Designing a minibinder against the nucleoid occlusion factor SlmA

The target is SlmA from Novipirellula artificiosorum: MLRKSERTRQSILNAAVKFLSTHPFRDLTVAHLMSLAGTSRSAFYQYFGDLHDLMETLMQGLEEDIFHVAAPWFQGDDDPTPLLEQTMAGLVQLCYRQGSILQAVADAAPMDERLEKSWMDFLTAFDDAVTDRIEEHQAIGMIEPFDARPVAIA

The starting minibinder: GAKVTETDDGVVIIEVDGDDDDPLKQALKYLPFIFREILRSEARSNNFLLVVKNGKPRLLLYVDKKGKAKFVKTSDEEEVERIIREVKS

Predicted structure:
């Protein structure tokens, strides 16, 4: 059973996800969010510095979930090829389930420099992690040599 | 390099190059790029991502009518079209 503080924090996060599934981030206020979460406005500031901090928290949770889904591929000592199909399907499934967060970040980022930087940092960190893992496999001869860095989109 | 297009019916097409016949090894060469396209597709609510080489399908990633992610290795264009039609019907 969760502690009261963790239940409250999770209620705030759940309310945010629900709001963002149908409304843009710019329409979100702390007052409306906390009404949806069923608790006081002041409780928000016990957990989050502002709505930007809330959005970054949601994105960090997604990033953690992405690396968790891909953990066997990132951390395994065995031949990486049999796990790649499952990892790609798992990533698609996760991104589908959390599409409202991805949509909200993509919609909000151009209008908010802090969110835009966080969004681009997330994309870069994932690109780097995947590239690094491919290069690790290449270095031990499990994957053929090629340039693993992401290519520009034409 | 890789080229990206999107069809009118919401299929994101990633055209790749290279000599490898194994669809998974081809996907591996472009994996960071493919994953960024997965993220971008979900931000636009697209549910199909198709990797092609020389005009032929290699991999199809999609979410079926039950909400389950699928990964299909195929060079059969008719199979890809049937899957897309079935999911969209």
């Amino acid at each position: 059973m969760l502690r009261k503080s963790e239940r409250t924090r999770q209620s705030i996060l759940n309310a945010a996800v629900k709001f963002l599934s149908t409304h843009p981030f710019r329409d979100l206020t702390v007052a409306h969010l906390m009404s949806l979460a069923g608790t006081s406005r002041s409780a928000f500031y016990q957990y989050f510095g502002d709505l930007h901090d809330l959005m970054e928290t949601l994105m960090q949770g997604l990033e953690e979930d992405i690396f968790h889904v891909a953990a066997p591929w990132f951390q395994g000592d065995d031949d990486p090829t049999p796990l790649l199909e499952q990892t790609m399907a798992g990533l698609v499934q996760l991104c589908y389930r959390q599409g409202s967060i991805l949509q909200a970040v993509a919609d909000a980022a151009p209008m908010d420099e802090r969110l835009e930087k966080s969004w681009m940092d997330f994309l870069t960190a994932f690109d780097d992690a995947v590239t690094d893992r491919i290069e690790e496999h290449q270095a031990i001869g499990m994957i053929e040599p090629f340039d693993a860095r992401p290519v520009a989109i034409a | 390099g890789a080229k990206v297009t999107e069809t009118d019916d919401g299929v994101v097409i990633i055209e790749v190059d290279g000599d490898d016949d194994d669809p998974l090894k081809q996907a591996l060469k472009y994996l960071p790029f493919i994953f960024r396209e997965i993220l971008r597709s979900e931000a636009r609510s697209n549910n199909f991502l198709l990797v092609v080489k020389n005009g032929k399908p290699r991999l199809l990633l999609y979410v079926d009518k039950k909400g389950k992610a699928k990964f299909v290795k195929t060079s059969d264009e008719e199979e890809v079209e049937r899957i897309i039609r079935e999911v969209k019907s």

All structures and binding outcomes here are computational estimates, and none has been measured.

What does L28M do in the binder's first helix? It is predicted to strengthen binding, and this design becomes the running best. Leu28 lies against the target's Leu84, Ile134 and Ile143, and methionine keeps these contacts except for Ile134. Nearby, binder Phe35 gains the target's Met88 and Val130, while other contacts lapse. The flexible side chain may let the helices settle differently, though the contacts give no clear cause.

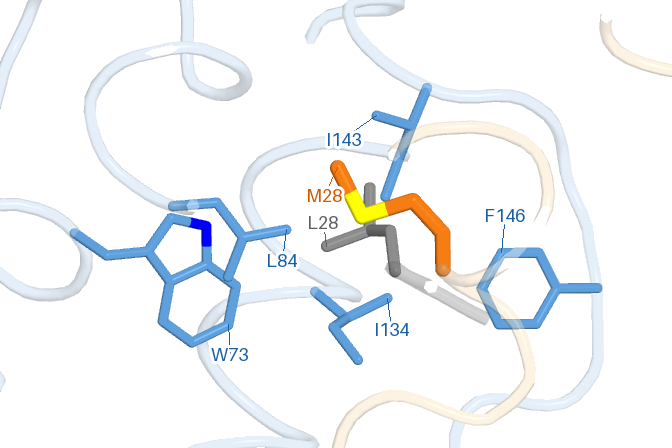
L28M, with the old side chain in gray, the new one in orange, and target residues Trp73, Leu84, Ile134, Ile143 and Phe146 in blue. Throughout, dashed lines are the polar contacts of just the one model drawn; the description keeps to bonds found in a majority of the models.

How does V63W, in the binder's fourth strand, compare? It is predicted to weaken binding and is dropped. Val63 touches the target's Tyr96, whereas tryptophan meets Val92 instead. The backbone hydrogen bonds from binder Gly67 and Ala69 to target Gln93 disappear, suggesting that the bulky ring displaces the neighboring strand.

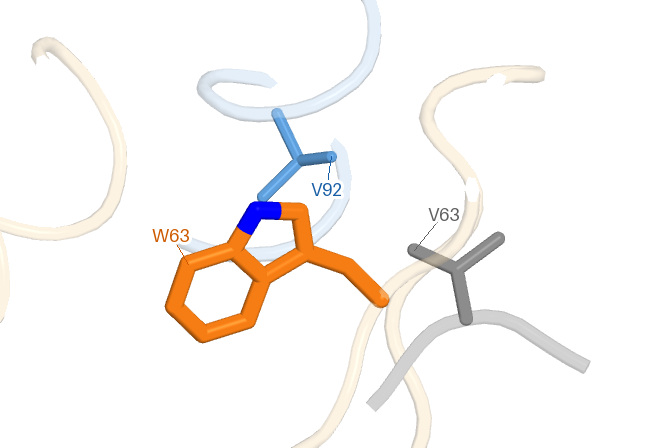
V63W near target Val92, with the old binder laid onto the new pose.

What happens when L24A, K29L and A43K come together? They are predicted to impair binding severely and are discarded. In the running best, Leu24 of the first helix rests on the target's Thr81, Leu84 and Glu85. Of the two loop residues, Lys29 meets target Phe146 and Ala43 has no consistent partner. The mutant cannot be placed reliably on the target. Losing the leucine's hydrophobic bulk is a plausible cause, but no mutation is tested alone.

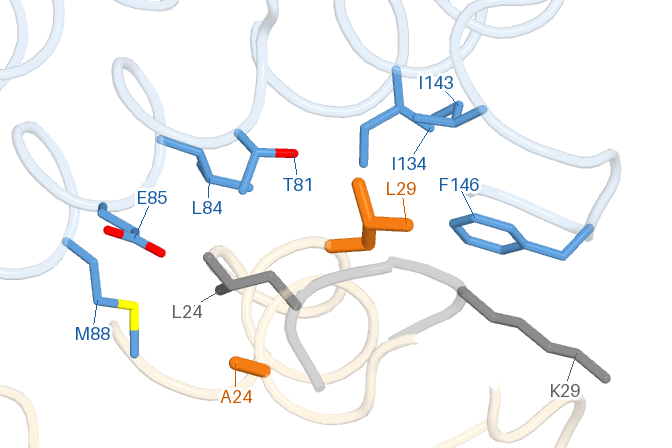
L24A and K29L with target Thr81, Leu84, Glu85, Met88, Ile134, Ile143 and Phe146.

And Y62W, in the fourth strand? This mutation is predicted to weaken binding greatly, so tyrosine stays. Tyr62 only grazes the target's Val92, yet with tryptophan no dependable binding arrangement emerges. So small a contact does not explain the result; the larger ring may disturb the binder's own fold.

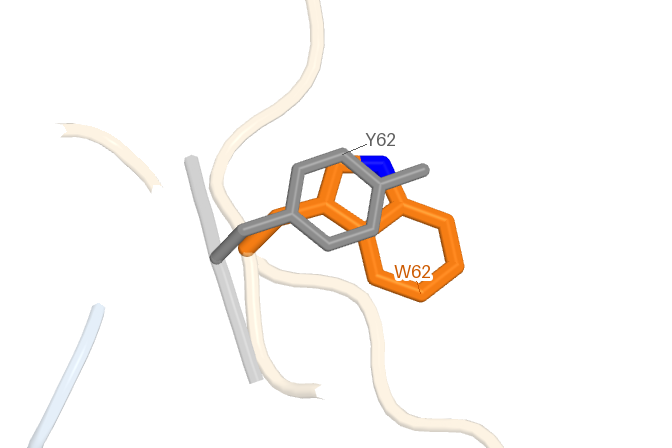
Y62W, with no target residue close enough to be drawn.

What comes of I38L in the second helix? Predicted binding is about the same, and the running best stands. Ile38 touches the target's Leu91 and Val92, while leucine keeps only Val92. Hydrophobic contacts elsewhere are both gained and lost, and may roughly cancel.

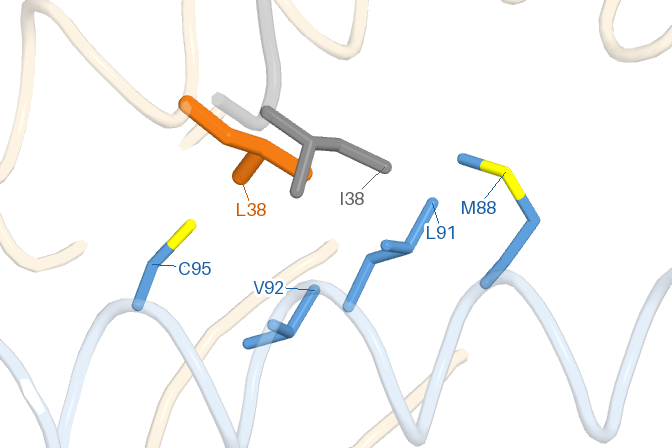
I38L beside target Met88, Leu91, Val92 and Cys95.

How does K29P fare, in the loop between the binder's helices? It is predicted to improve binding and is carried forward. Proline lies against the target's Phe146, as lysine does, while binder Leu24 gains target Met88 and binder Phe33 gains target Ala152. Proline offers the aromatic ring an uncharged surface, and its rigidity may steady the turn into the second helix.

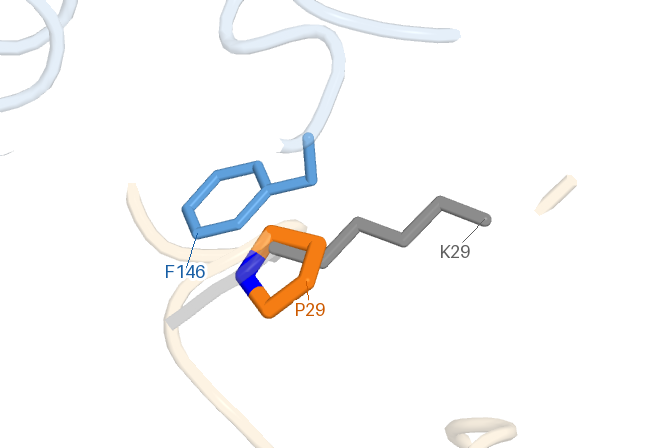
K29P next to target Phe146.

What about combining P29M, F33L and V63P? The combination is predicted to impair binding and is set aside. Met29 retains the target's Phe146. In the second helix, Phe33 spans the target loop from Pro150 to Ile153, but leucine merely brushes Ile153. Pro63 touches target Val92 and Tyr96, and binder Lys65 gains a backbone hydrogen bond to Tyr96, but the bond from binder Gly67 to target Gln93 goes, as it does with V63W. Binder Phe35 also loses target Leu84 and Thr87. Proline suits strands poorly, though any of the mutations could contribute.

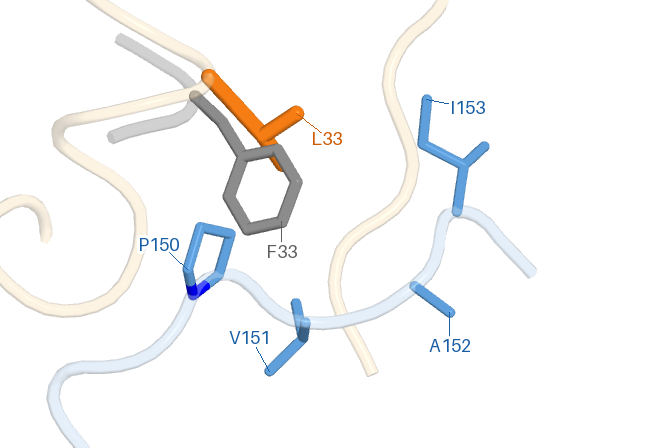
F33L alongside target Pro150, Val151, Ala152 and Ile153.

What is the effect of L39F, in the second helix? The mutation is predicted to strengthen binding, giving a new running best. Leu39 reaches the target's Ile66 and Phe126. Phenylalanine keeps both and adds Cys95, Phe122 and Leu123, so the larger ring appears to fill a hydrophobic pocket that leucine leaves partly empty.

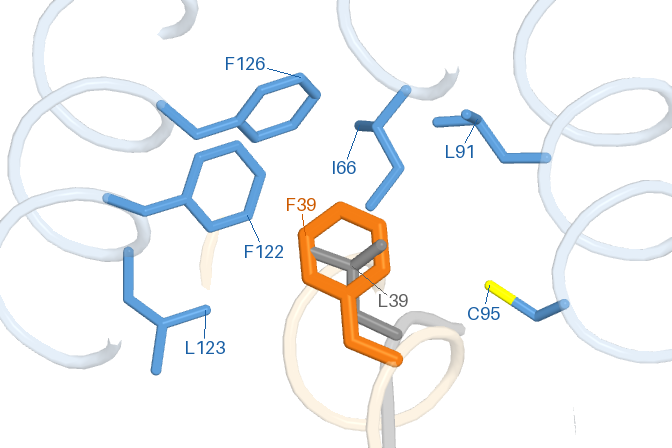
L39F among target Ile66, Leu91, Cys95, Phe122, Leu123 and Phe126.

What does S45N do in the loop after that helix? It leaves predicted binding essentially unchanged and is not kept. Ser45 has no lasting contact with the target, and asparagine only skims its Gln103. Exchanging small polar residues at the rim probably buries little new surface.

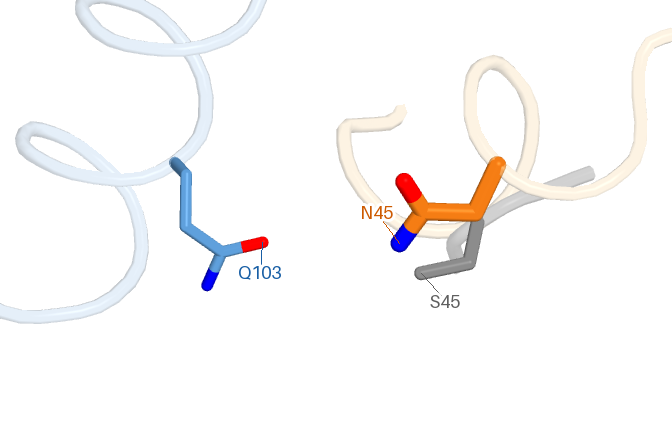
S45N near target Gln103.

How does P32V compare, early in the second helix? Binding is predicted to stay about level, so proline remains. Pro32 touches the target's Val130, and valine adds Asp127 and Pro150. These added contacts bring no evident benefit, perhaps because one compact nonpolar side chain serves much like another here.

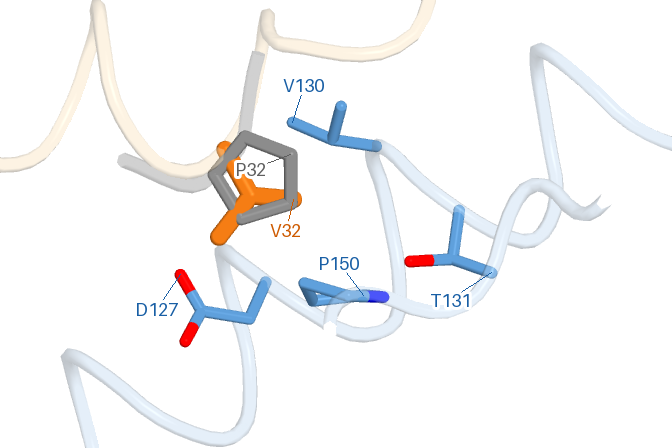
P32V with target Asp127, Val130, Thr131 and Pro150.

What follows from L24I, P32N and F33L together? They are predicted to improve binding, and all three enter the running best. Ile24 keeps the leucine's contacts with target Thr81, Leu84 and Glu85 but loses Met88. Asn32 leaves target Val130 for Pro150 and hydrogen bonds to the backbone of Val151, while Leu33 touches Val151 just as phenylalanine does. Binder Ala2 also forms backbone hydrogen bonds with target Ala152 and Ala154, and binder Lys25 meets target Thr81.

Securing the backbone at the target's C-terminal end may explain the gain, but no single mutation can be credited. F33L also appears in the earlier, weaker-predicted combination, so neither result reveals its own effect.

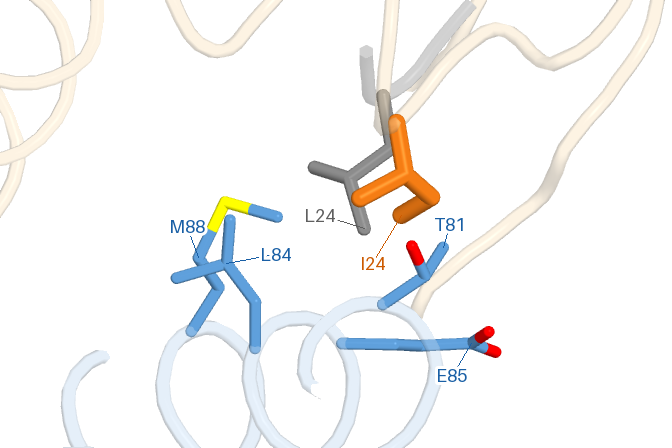
L24I against target Thr81, Leu84, Glu85 and Met88.

What happens with F71L, in the fifth strand? Predicted binding hardly moves, and phenylalanine is retained. Both side chains rest on the target's Glu85 and Met88, which suggests that this spot can be covered without an aromatic ring.

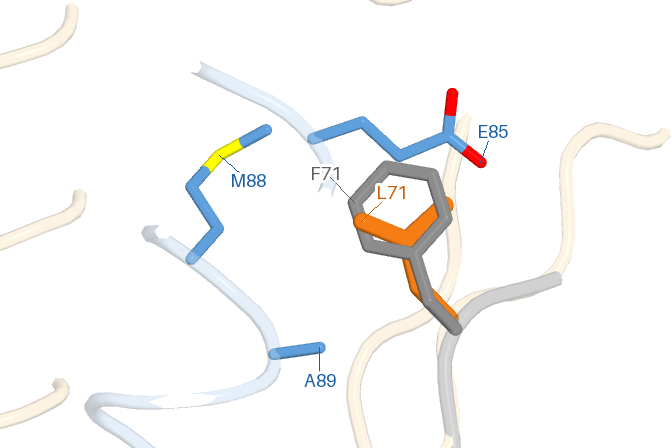
F71L beside target Glu85, Met88 and Ala89.

And F35Q, in the middle of the second helix? It is predicted to weaken binding and is not adopted. Phe35 sits among the target's Met88, Leu91, Phe126 and Val130, whereas glutamine keeps only Phe126. A polar amide probably fills this greasy hollow poorly and finds no hydrogen-bond partner to repay its burial.

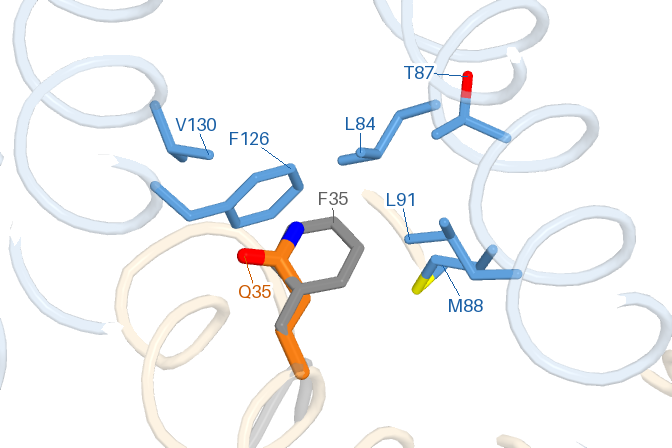
F35Q among target Leu84, Thr87, Met88, Leu91, Phe126 and Val130.

What does a positive charge from N47K do in the loop after the second helix? It makes little difference to predicted binding, and the running best is unchanged. Neither asparagine nor lysine holds a contact with the target, so the charge seems to go unused. Nearby, binder Arg44 gains a hydrogen bond to the backbone of target Ser21, while binder Ser41 loses target Leu102.

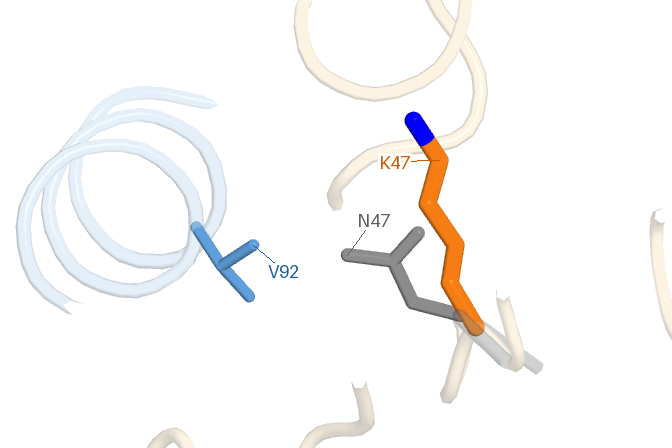
N47K, with target Val92 drawn.

How does S45N fare in the current running best? Again predicted binding is about the same, and serine stays. This time neither residue makes a consistent contact with the target, in keeping with a position at the edge of the interface.

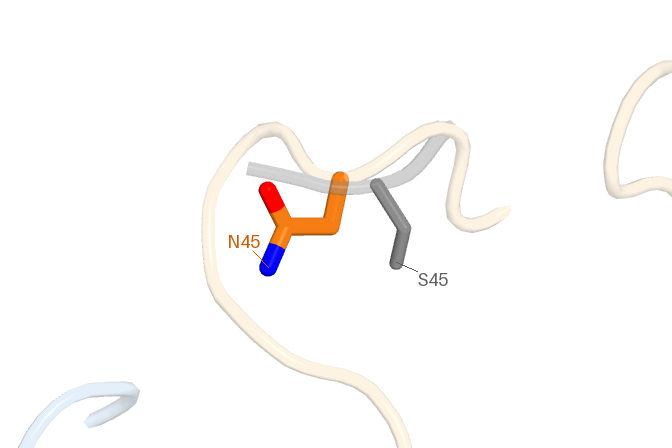
S45N, with no target residue near enough to show.

What about A69G, in the fifth strand? It is predicted to leave binding much as it is and is not carried forward. Ala69 touches the target's Val92 and Gln93 and makes a backbone hydrogen bond to Gln93. Glycine gives up the packing but keeps the bond, suggesting that the backbone matters more here than the methyl group.

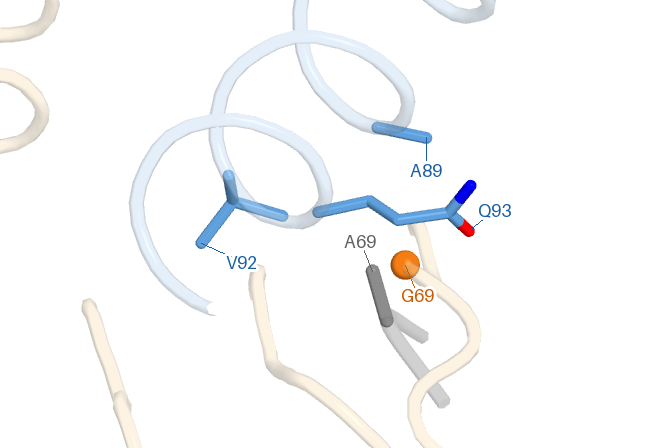
A69G near target Ala89, Val92 and Gln93.

The best design overall carries L24I, L28M, K29P, P32N, F33L and L39F, and is predicted to bind far more strongly than the starting design.

Its sequence is: GAKVTETDDGVVIIEVDGDDDDPIKQAMPYLNLIFREIFRSEARSNNFLLVVKNGKPRLLLYVDKKGKAKFVKTSDEEEVERIIREVKS

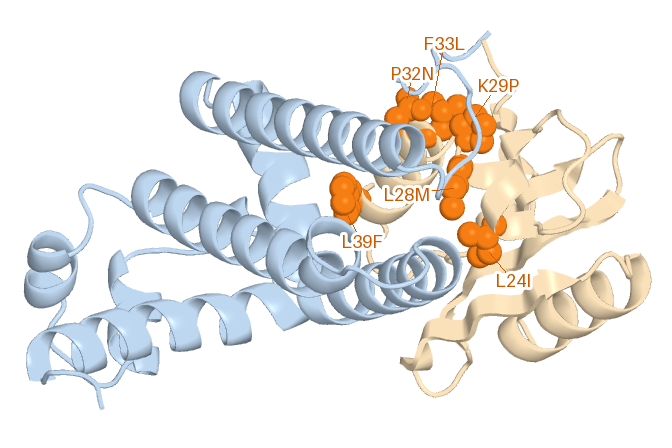
The final complex, with the target in pale blue, the binder in pale orange, and side chains that differ from the start as orange spheres.

What does this target want from a binder? The predictions favor a hydrophobic core with hydrogen bonds at its edges. In the binder's second helix, they favor large aromatic side chains at 35, facing target Met88, Leu91, Phe126 and Val130, and at 39, facing Ile66, Cys95 and Phe122. Alongside these, binder Leu31 meets target Trp73, and binder Arg36 forms a salt bridge with target Asp127. Further along the site, they favor methionine at 28 against target Leu84 and Ile143, and proline at 29 against Phe146. Leucine or isoleucine appears to suit position 24, and isoleucine or leucine position 38, while 71 accepts phenylalanine or leucine.

At the edges, the best design hydrogen bonds through Asn32 and Ala2 to the target's C-terminal backbone, and through the backbone of Gly67 and Ala69 to target Gln93, with a compact valine at 63 nearby. The predictions disfavor tryptophan at 62 or 63 and polar glutamine at 35. Alanine at 24 and proline at 63 are suspect, though each is seen only with other mutations. The changes tried at binder loop positions 45 and 47 offer no predicted gain.